# Shaping a nanobody interface on a Shinella DUF982 protein

The target is a DUF982 domain-containing protein from Shinella, possibly just one domain of it. Its site combines helical surface, both greasy and charged, with neighbouring loops.

Target: MKRGQWSEPVTFETQRHGQYRTIASAEEAAGVLIGQWPREDGKALRKACKACLDALEGLGDAETARRAFLRAADEAKVYTCDRDEMPTVRPGED

Starting nanobody: QVQLVESGGGLVQAGGSLRLSCTASGRIDSRFVMAWFRQAPGKERDRVSAILLANGVKWYHDSVKGRFTISRDNAKNTVYLQMNSLKPEDTAVYYCAAIEFAGLYDGTRKYYWGQGTQVTVSS

A model of the two together, with the target as the first chain:
Amino acid sequence: MKRGQWSEPVTFETQRHGQYRTIASAEEAAGVLIGQWPREDGKALRKACKACLDALEGLGDAETARRAFLRAADEAKVYTCDRDEMPTVRPGED
Amino acid sequence: QVQLVESGGGLVQAGGSLRLSCTASGRIDSRFVMAWFRQAPGKERDRVSAILLANGVKWYHDSVKGRFTISRDNAKNTVYLQMNSLKPEDTAVYYCAAIEFAGLYDGTRKYYWGQGTQVTVSS
């Protein structure tokens, strides 16, 4: 099992409209955050980076990283939904 | 406190390959991201690839995906950029960089930079 595994995945819309990705761990969230993020500033973004790293290092719990990632997505106006909450139009593809 | 030493640049024909190396010394640990940037004349410095030392998760700019591979040697604090199928537009000075992951988006934190190594891809 990957370190930092979440009990529920997160599906979010990428910077390409209508394209979705699904992640399920602090490891995968860290991979998103080290790439290109829509807003490269913000308190929630910095907290998400720290929470993800803490979870990967065994110093924080995985669910804290999940919540921090969701708050960073909200801060950056990234659309998110859980798999169970996906609109009937299209499920997450990753 | 962190020092980065790059090597492996040079002149190569289009379609060829090069491997860049970057060795970190000083206080580097699992909390760091190491990255490759490049800057062509008259252009801004662009991030090419990155790797989080804690778990090896990687990122690539779309312009290099499928051609470049970032990797690390866990024993030596060294990262590599394997550059295949090189194109003239890959010509740039390539810089190795390091920053704590928690500071990646913190404006009060700055990257540590290597000296840069020239990569020139001829037609």
């Amino acid at each position: 099992m990957k370190r930092g595994q979440w009990s529920e995945p997160v599906t979010f819309e990428t910077q390409r409209h209508g394209q979705y990705r699904t992640i399920a761990s602090a490891e995968e969230a860290a991979g998103v955050l080290i790439g290109q993020w829509p807003r490269e500033d913000g308190k929630a973004l910095r907290k998400a980076c720290k929470a993800c790293l803490d979870a990967l290092e065994g110093l924080g719990d995985a669910e804290t990283a999940r919540r921090a990632f969701l708050r960073a997505a909200d801060e950056a106006k990234v659309y998110t939904c859980d798999r169970d909450e996906m609109p009937t139009v299209r499920p997450g593809e990753d | 406190q962190v020092q980065l030493v790059e090597s492996g640049g040079g002149l190569v024909q289009a379609g060829g390959s090069l491997r860049l190396s970057c060795t970190a010394s000083g206080r580097i640990d699992s909390r760091f991201v190491m990255a490759w940037f490049r800057q062509a004349p008259g252009k801004e410095r662009d991030r090419v690839s990155a790797i989080l030392l804690a778990n090896g998760v990687k990122w690539y700019h779309d312009s290099v995906k499928g051609r470049f591979t970032i990797s690390r040697d866990n024993a030596k604090n060294t990262v590599y950029l394997q550059m295949n199928s090189l194109k003239p537009e890959d010509t740039a000075v390539y810089y190795c960089a390091a920053i704590e992951f928690a500071g990646l988006y913190d404006g009060t934190r700055k990257y540590y930079w290597g000296q840069g190594t020239q990569v020139t891809v001829s037609s």

All structures and effects here come from computed assessments of the interface, not from experiments. Numbering is sequential along each chain, with no antibody scheme. Swaps are always in the binder, and the baseline is the best design so far.

## CDR3 and the hydrophobic patch

Round 1. The binder bearing V57->E and F101->L is predicted to fall far below the baseline. In CDR3, F101 originally rests against target A30, L33, I34, C49 and L53, while V57 in CDR2 meets target G31. The variant cannot be placed reliably; losing the ring or adding charge could be responsible.

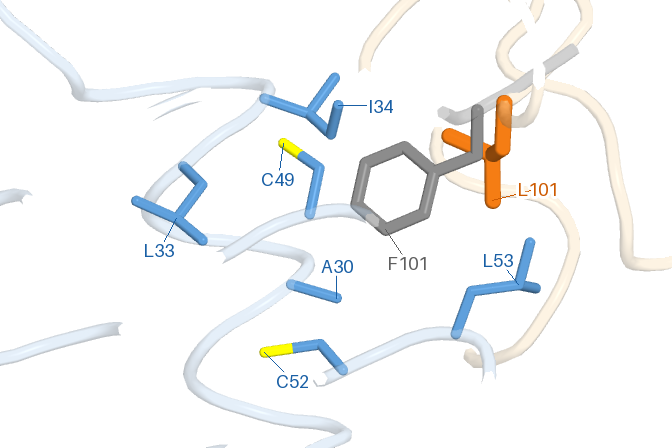
F101->L beside target L33, I34 and L53, with the old side chain gray, the new one orange and target residues blue. Dashes in these pictures mark polar contacts in a single prediction; some don't hold up in repeat predictions, and the text doesn't count them.

Round 2. A54->L with F101->L makes predicted binding far worse. A54 in CDR2 only grazes target L53 and E57. The new arrangement is uncertain, but the missing phenylalanine is a shared suspect.

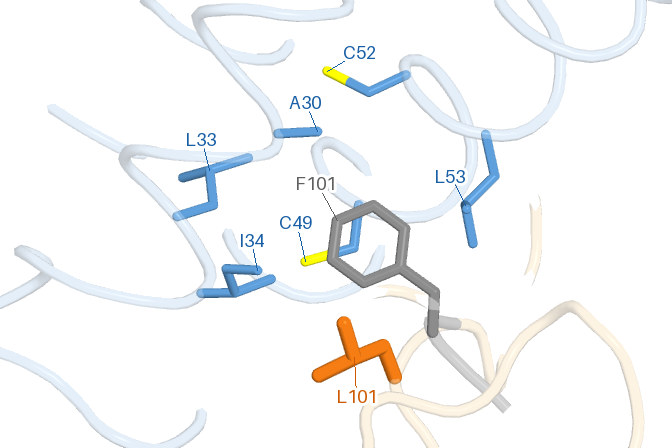
F101->L near target A30, I34 and C49.

Round 3. For K58->R, F101->I and D106->L, the predicted call is far worse. K58 (CDR2) and D106 (CDR3) merely brush target I34 and R46, respectively. No dependable complex emerges, and branched isoleucine may be a poor substitute for a flat ring.

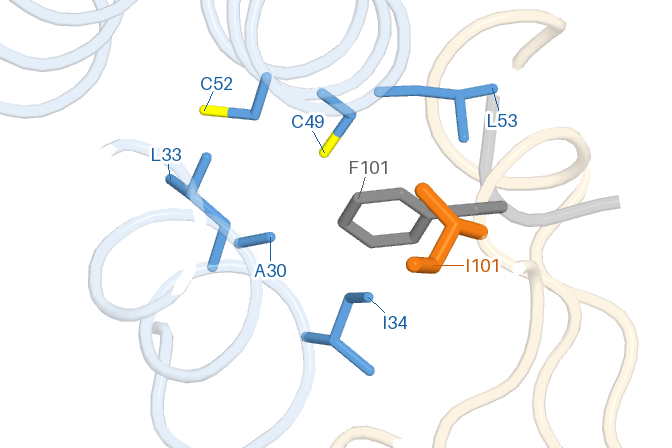
F101->I near target L33, I34 and L53.

Round 4. Set against the baseline, the V57->I, F101->K variant has far inferior predicted binding. Its placement is unresolved, though burying lysine's charge in a greasy patch would usually be costly.

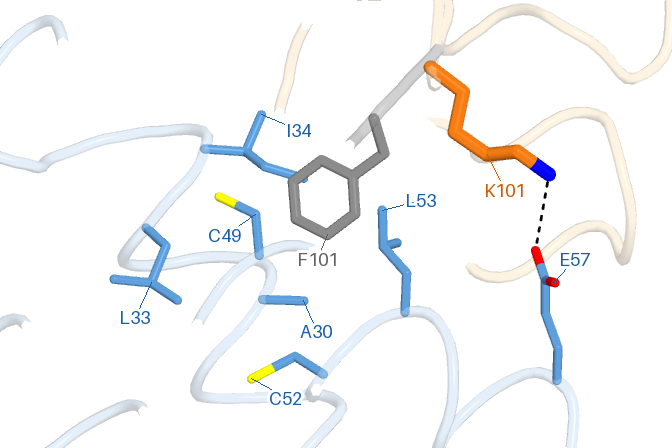
F101->K near target I34, C49 and L53.

Round 5. With N55->G, V57->L and F101->L, binding should weaken sharply. N55 in CDR2 starts out skimming target E27 and L56. Without a trustworthy model, the three effects cannot be separated.

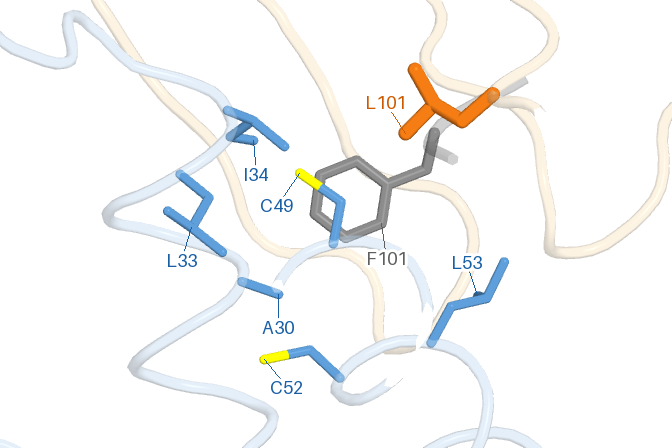
F101->L near target L33, I34 and L53, with the variant laid onto the earlier design's pose.

Round 6. The binder bearing F101->M and A102->W is predicted to trail the baseline badly. A102 in CDR3 lies against target K50. The variant's fit is unclear; methionine lacks a rigid ring, and tryptophan might crowd the helix.

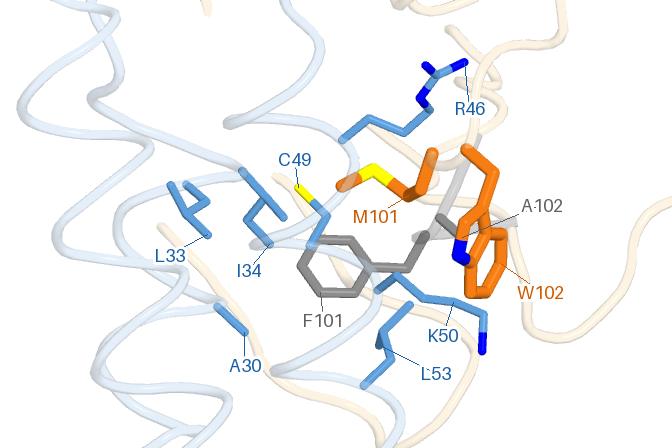
F101->M and A102->W near target I34, C49, K50 and L53.

Round 7. F101->L with D106->Y makes modelled binding far worse. L101 keeps only target C49 from the original patch, and Y106 finds no lasting partner. Binder R31 in CDR1 gains salt bridges to target D54 and E57, while approaching the like-charged K50. Those bridges apparently cannot compensate for the lost hydrophobic contact.

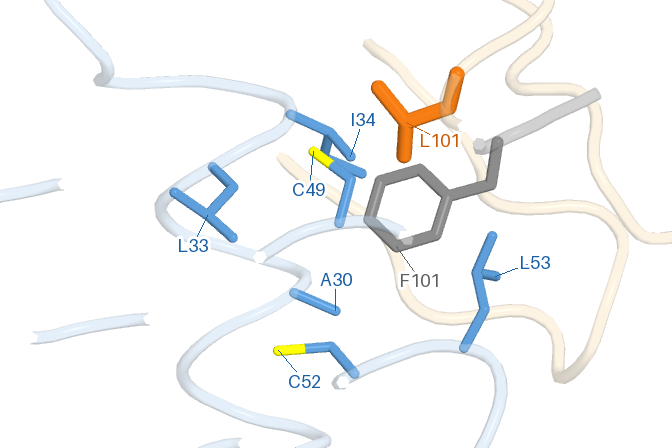
F101->L near target A30, L33, I34, C49 and L53.

## The surrounding loops

Round 8. For Y105->R and D106->S, the computed verdict is far worse. Y105 in CDR3 leans on target E40 and L45. No reliable placement results, but trading an acid for a base near target R46 could create repulsion.

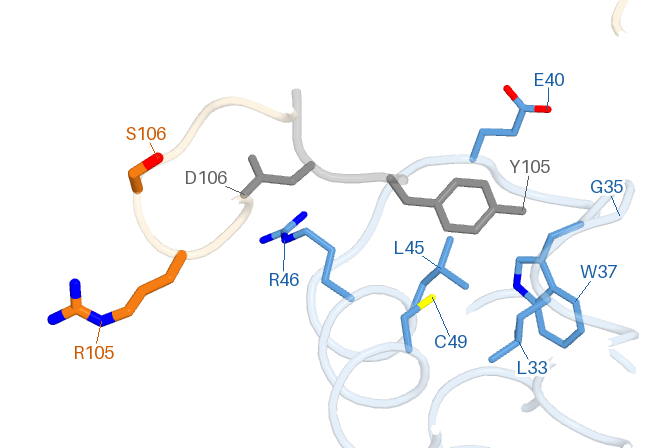
Y105->R and D106->S near target E40, L45 and R46, with the variant laid onto the earlier design's pose.

Round 9. The R31->W, N55->I, W59->N variant shows inferior predicted binding. W31 keeps arginine's contact with target L53 and adds E57, while I55 meets target L56. In CDR2, W59 covered target I34, G35 and Q36; asparagine touches G31 and G35 and hydrogen-bonds to the G31 backbone.

Binder R47 and R109 gain contacts, but S30 loses its hydrogen bond to target E57, and F101 loses target A30 and L33. Reduced aromatic coverage may outweigh the gains.

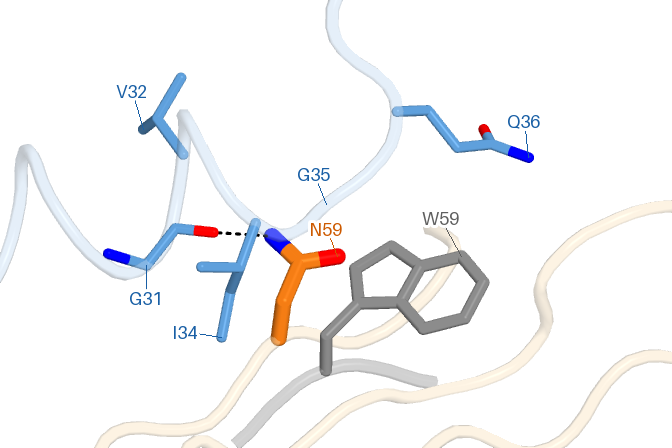
W59->N near target G31, I34, G35 and Q36.

Round 10. With A54->D and V57->L, binding is expected to weaken greatly. The complex is uncertain, but aspartate near target L53 and E57 would face both grease and another negative charge.

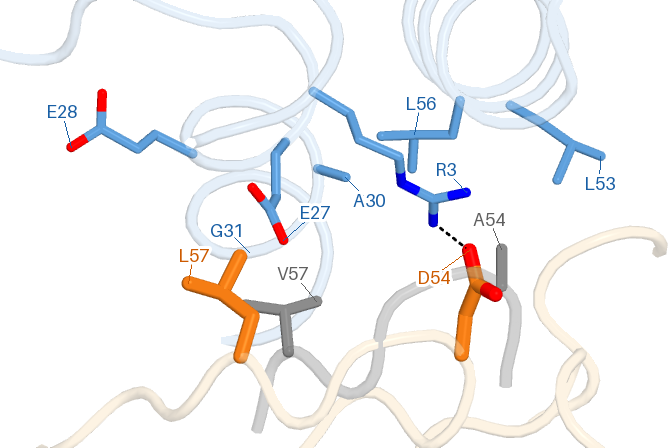
V57->L and A54->D near target E27, G31, L53 and L56.

Round 11. The binder bearing A54->D and D106->Y is predicted to do far worse than the baseline. Again no convincing fit appears. The same acid is suspect, though D106->Y also removes a charge that could complement target R46.

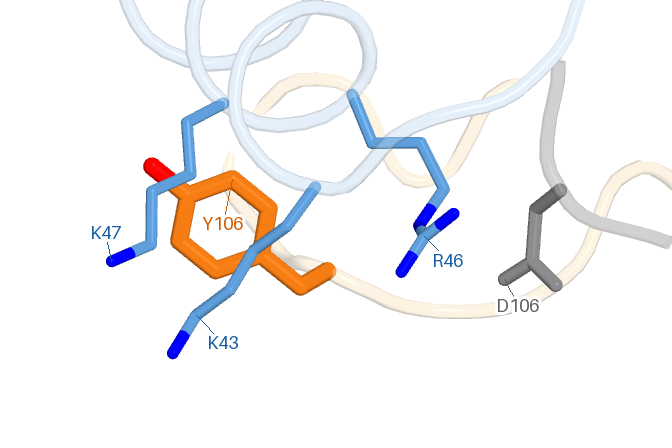
D106->Y near target K43, R46 and K47, with the variant laid onto the earlier design's pose.

Round 12. R31->Y, F101->L and Y105->G make predicted binding far worse. The variant has no settled position. Two contacting CDR3 rings disappear, and tyrosine at 31 evidently cannot rescue the combination.

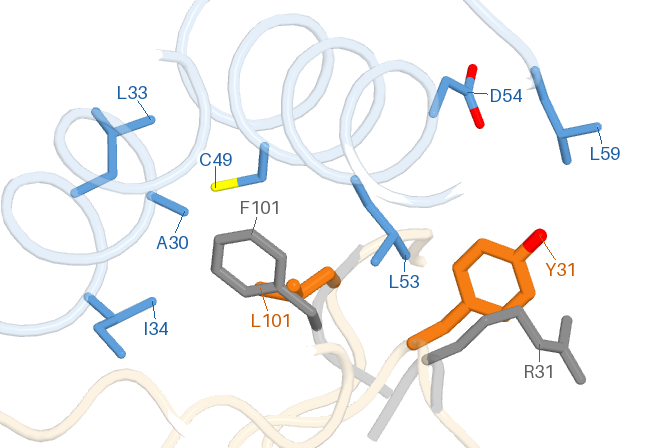
F101->L and R31->Y near target I34, C49, L53 and D54.

## CDR2 and CDR3 along the helices

Round 13. For A54->L, T108->S and Y111->R, the predicted call is better. Where alanine hardly reached, L54 nestles against target L56 and E57. CDR3 positions 108 and 111 have no persistent target contact before or after. Binder R31 gains a salt bridge to target E57 as S30 loses its hydrogen bond there, and Y105 reaches target L33.

Leucine's reach is a plausible contributor, which suggests that F101->L was the trouble in round 2. All three swaps enter the baseline.

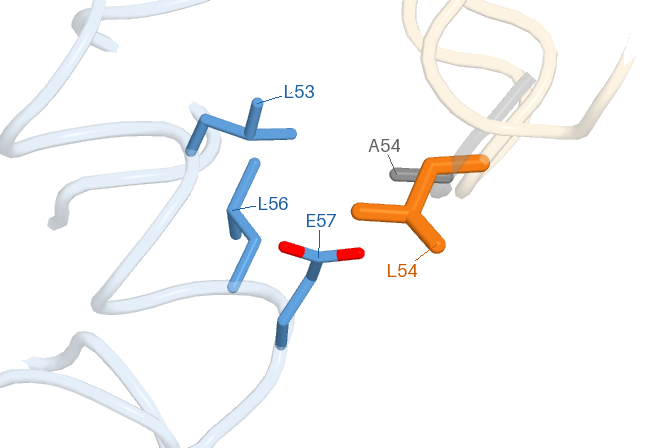
A54->L beside target L53, L56 and E57.

Round 14. The V57->R, D106->W variant has far inferior modelled binding. In this baseline, V57 touches target E27, A30 and G31. Arginine meets E28 and G31 but approaches the target's positive R21. W106 gives up aspartate's contact with target R46, and binder A50 and L104 lose target I34. Repulsion and poorer packing may both matter.

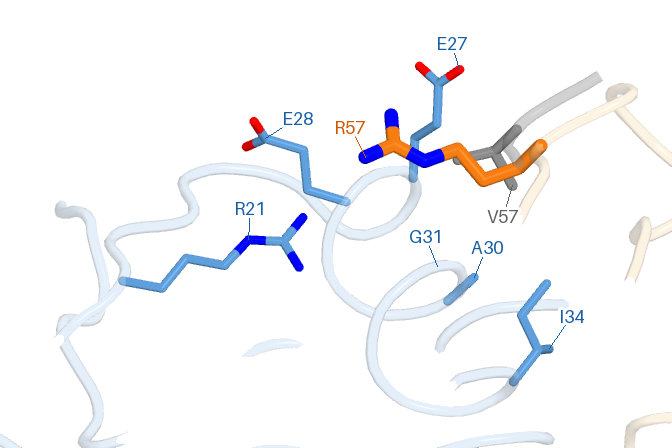
V57->R near target R21, E28 and G31.

Round 15. With V57->S and A102->F, binding should weaken substantially. Serine only grazes the surface valine covered. F102 turns slight contact into packing against target C49, K50 and L53, and binder L52 gains target L53. Losing valine may cost more than these additions return, but the contacts do not settle it.

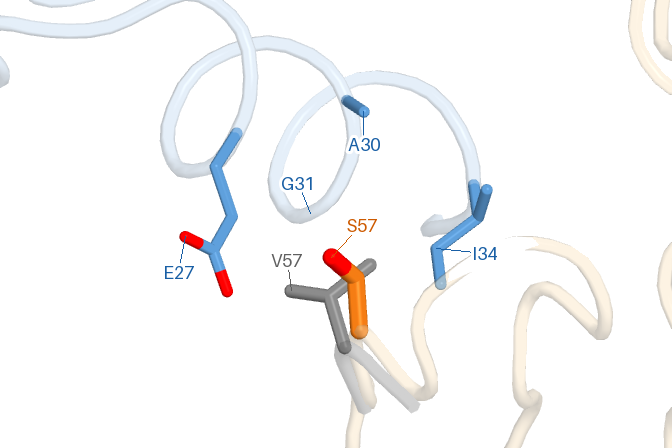
V57->S near target E27, A30, G31 and I34.

Round 16. The binder bearing N55->G and L104->S is predicted to outperform the baseline. G55 replaces asparagine's faint contacts with a hydrogen bond from its backbone to target R3. S104 in CDR3 surrenders target I34, but binder L52 picks up I34 and L53, and L54 also gains L53. Binder R31 loses its bridge to target E57, and R47 its hydrogen bond to target G35.

Smaller side chains may let CDR2 settle closer, though neither swap is isolated. Both carry forward.

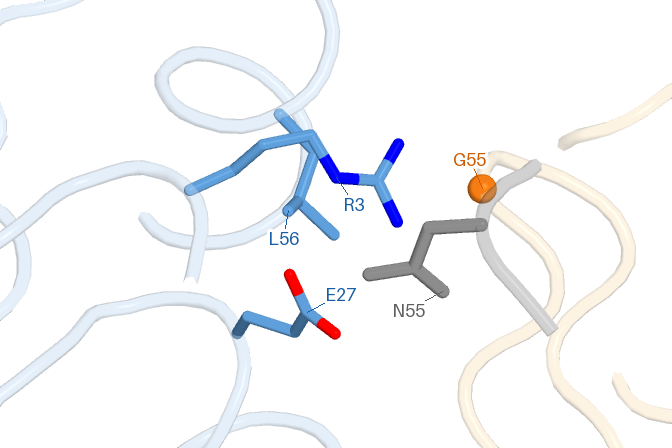
N55->G near target R3, E27 and L56.

Round 17. V57->I with Y105->D leaves predicted binding about the same. Isoleucine retains target E27 and A30 and adds L56. Y105 has no stable contact in this baseline, and aspartate just brushes target R46, which also gains a hydrogen bond from binder S104's backbone. Neither swap is kept, but this tolerance points toward lysine as round 4's problem.

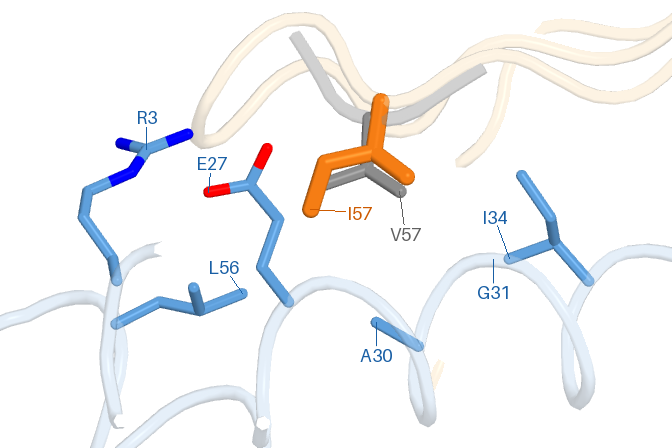
V57->I near target E27, A30 and L56.

Round 18. For A50->P and G55->F, the computed call is far worse. In the baseline, CDR2's A50 touches target I34 and G55 bonds to target R3. The variant's placement is unreliable; proline could distort the strand, or phenylalanine could disfavor a turn that glycine permits.

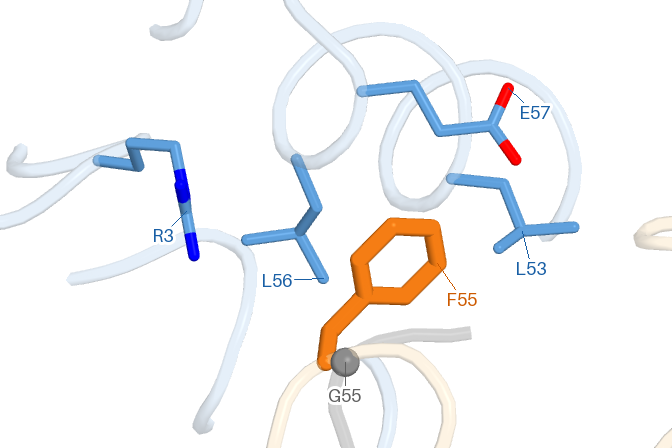
G55->F near target R3, L53, L56 and E57.

Round 19. Set against the baseline, the Y105->D, R109->F variant has superior predicted binding. D105 forms a salt bridge with target R46. In CDR3, F109 trades arginine's hydrogen bond to the target E40 backbone for packing against D41, L45, R46 and C49. Binder A102's backbone bonds to target R46, and R31 bridges target D54 and E57. The G55 bond to target R3 disappears, as do F101's contact with target A30 and A102's with C49.

Since Y105->D brought no net gain alongside V57->I, the new ring probably matters, perhaps by positioning the aspartate. Both swaps stay.

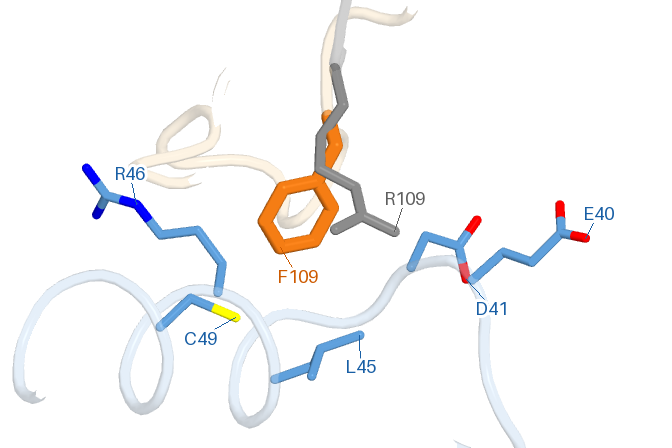
R109->F near target D41, L45, R46 and C49.

## The assembled interface

The best design carries A54->L, N55->G, L104->S, Y105->D, T108->S, R109->F and Y111->R. It is predicted to bind far better than the start, with a confidently modelled interface.

Final nanobody: QVQLVESGGGLVQAGGSLRLSCTASGRIDSRFVMAWFRQAPGKERDRVSAILLLGGVKWYHDSVKGRFTISRDNAKNTVYLQMNSLKPEDTAVYYCAAIEFAGSDDGSFKRYWGQGTQVTVSS

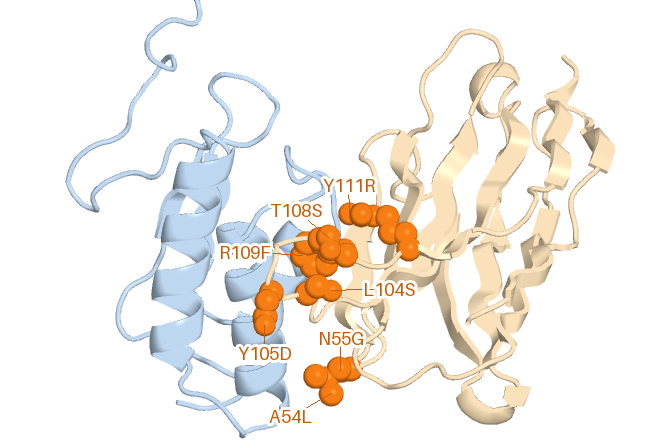
The final complex, with the target pale blue, the binder pale orange and side chains that differ from the start as orange spheres.

## What this target wants

The predictions favor an aromatic core: binder F101 against target L33, I34, C49 and L53, W59 over I34 to Q36, and F109 beside L45 and R46. Around it, they favor aliphatic side chains at binder 33, 52, 54 and 57, with small residues at 50, 55, 102 and 104.

At the rim, the favored model pairs binder R31 with target D54 and E57, and binder D105 with target R46. Binder R47, G107 and R111 hydrogen-bond to the target backbone at I34, G42 and E40, respectively.

Above all, the predictions argue against replacing F101. They also discourage an acid at binder 54, charged or small polar residues at 57, bulk at 102, and replacing W59 or D106. Every round combines swaps, so these preferences remain inferences.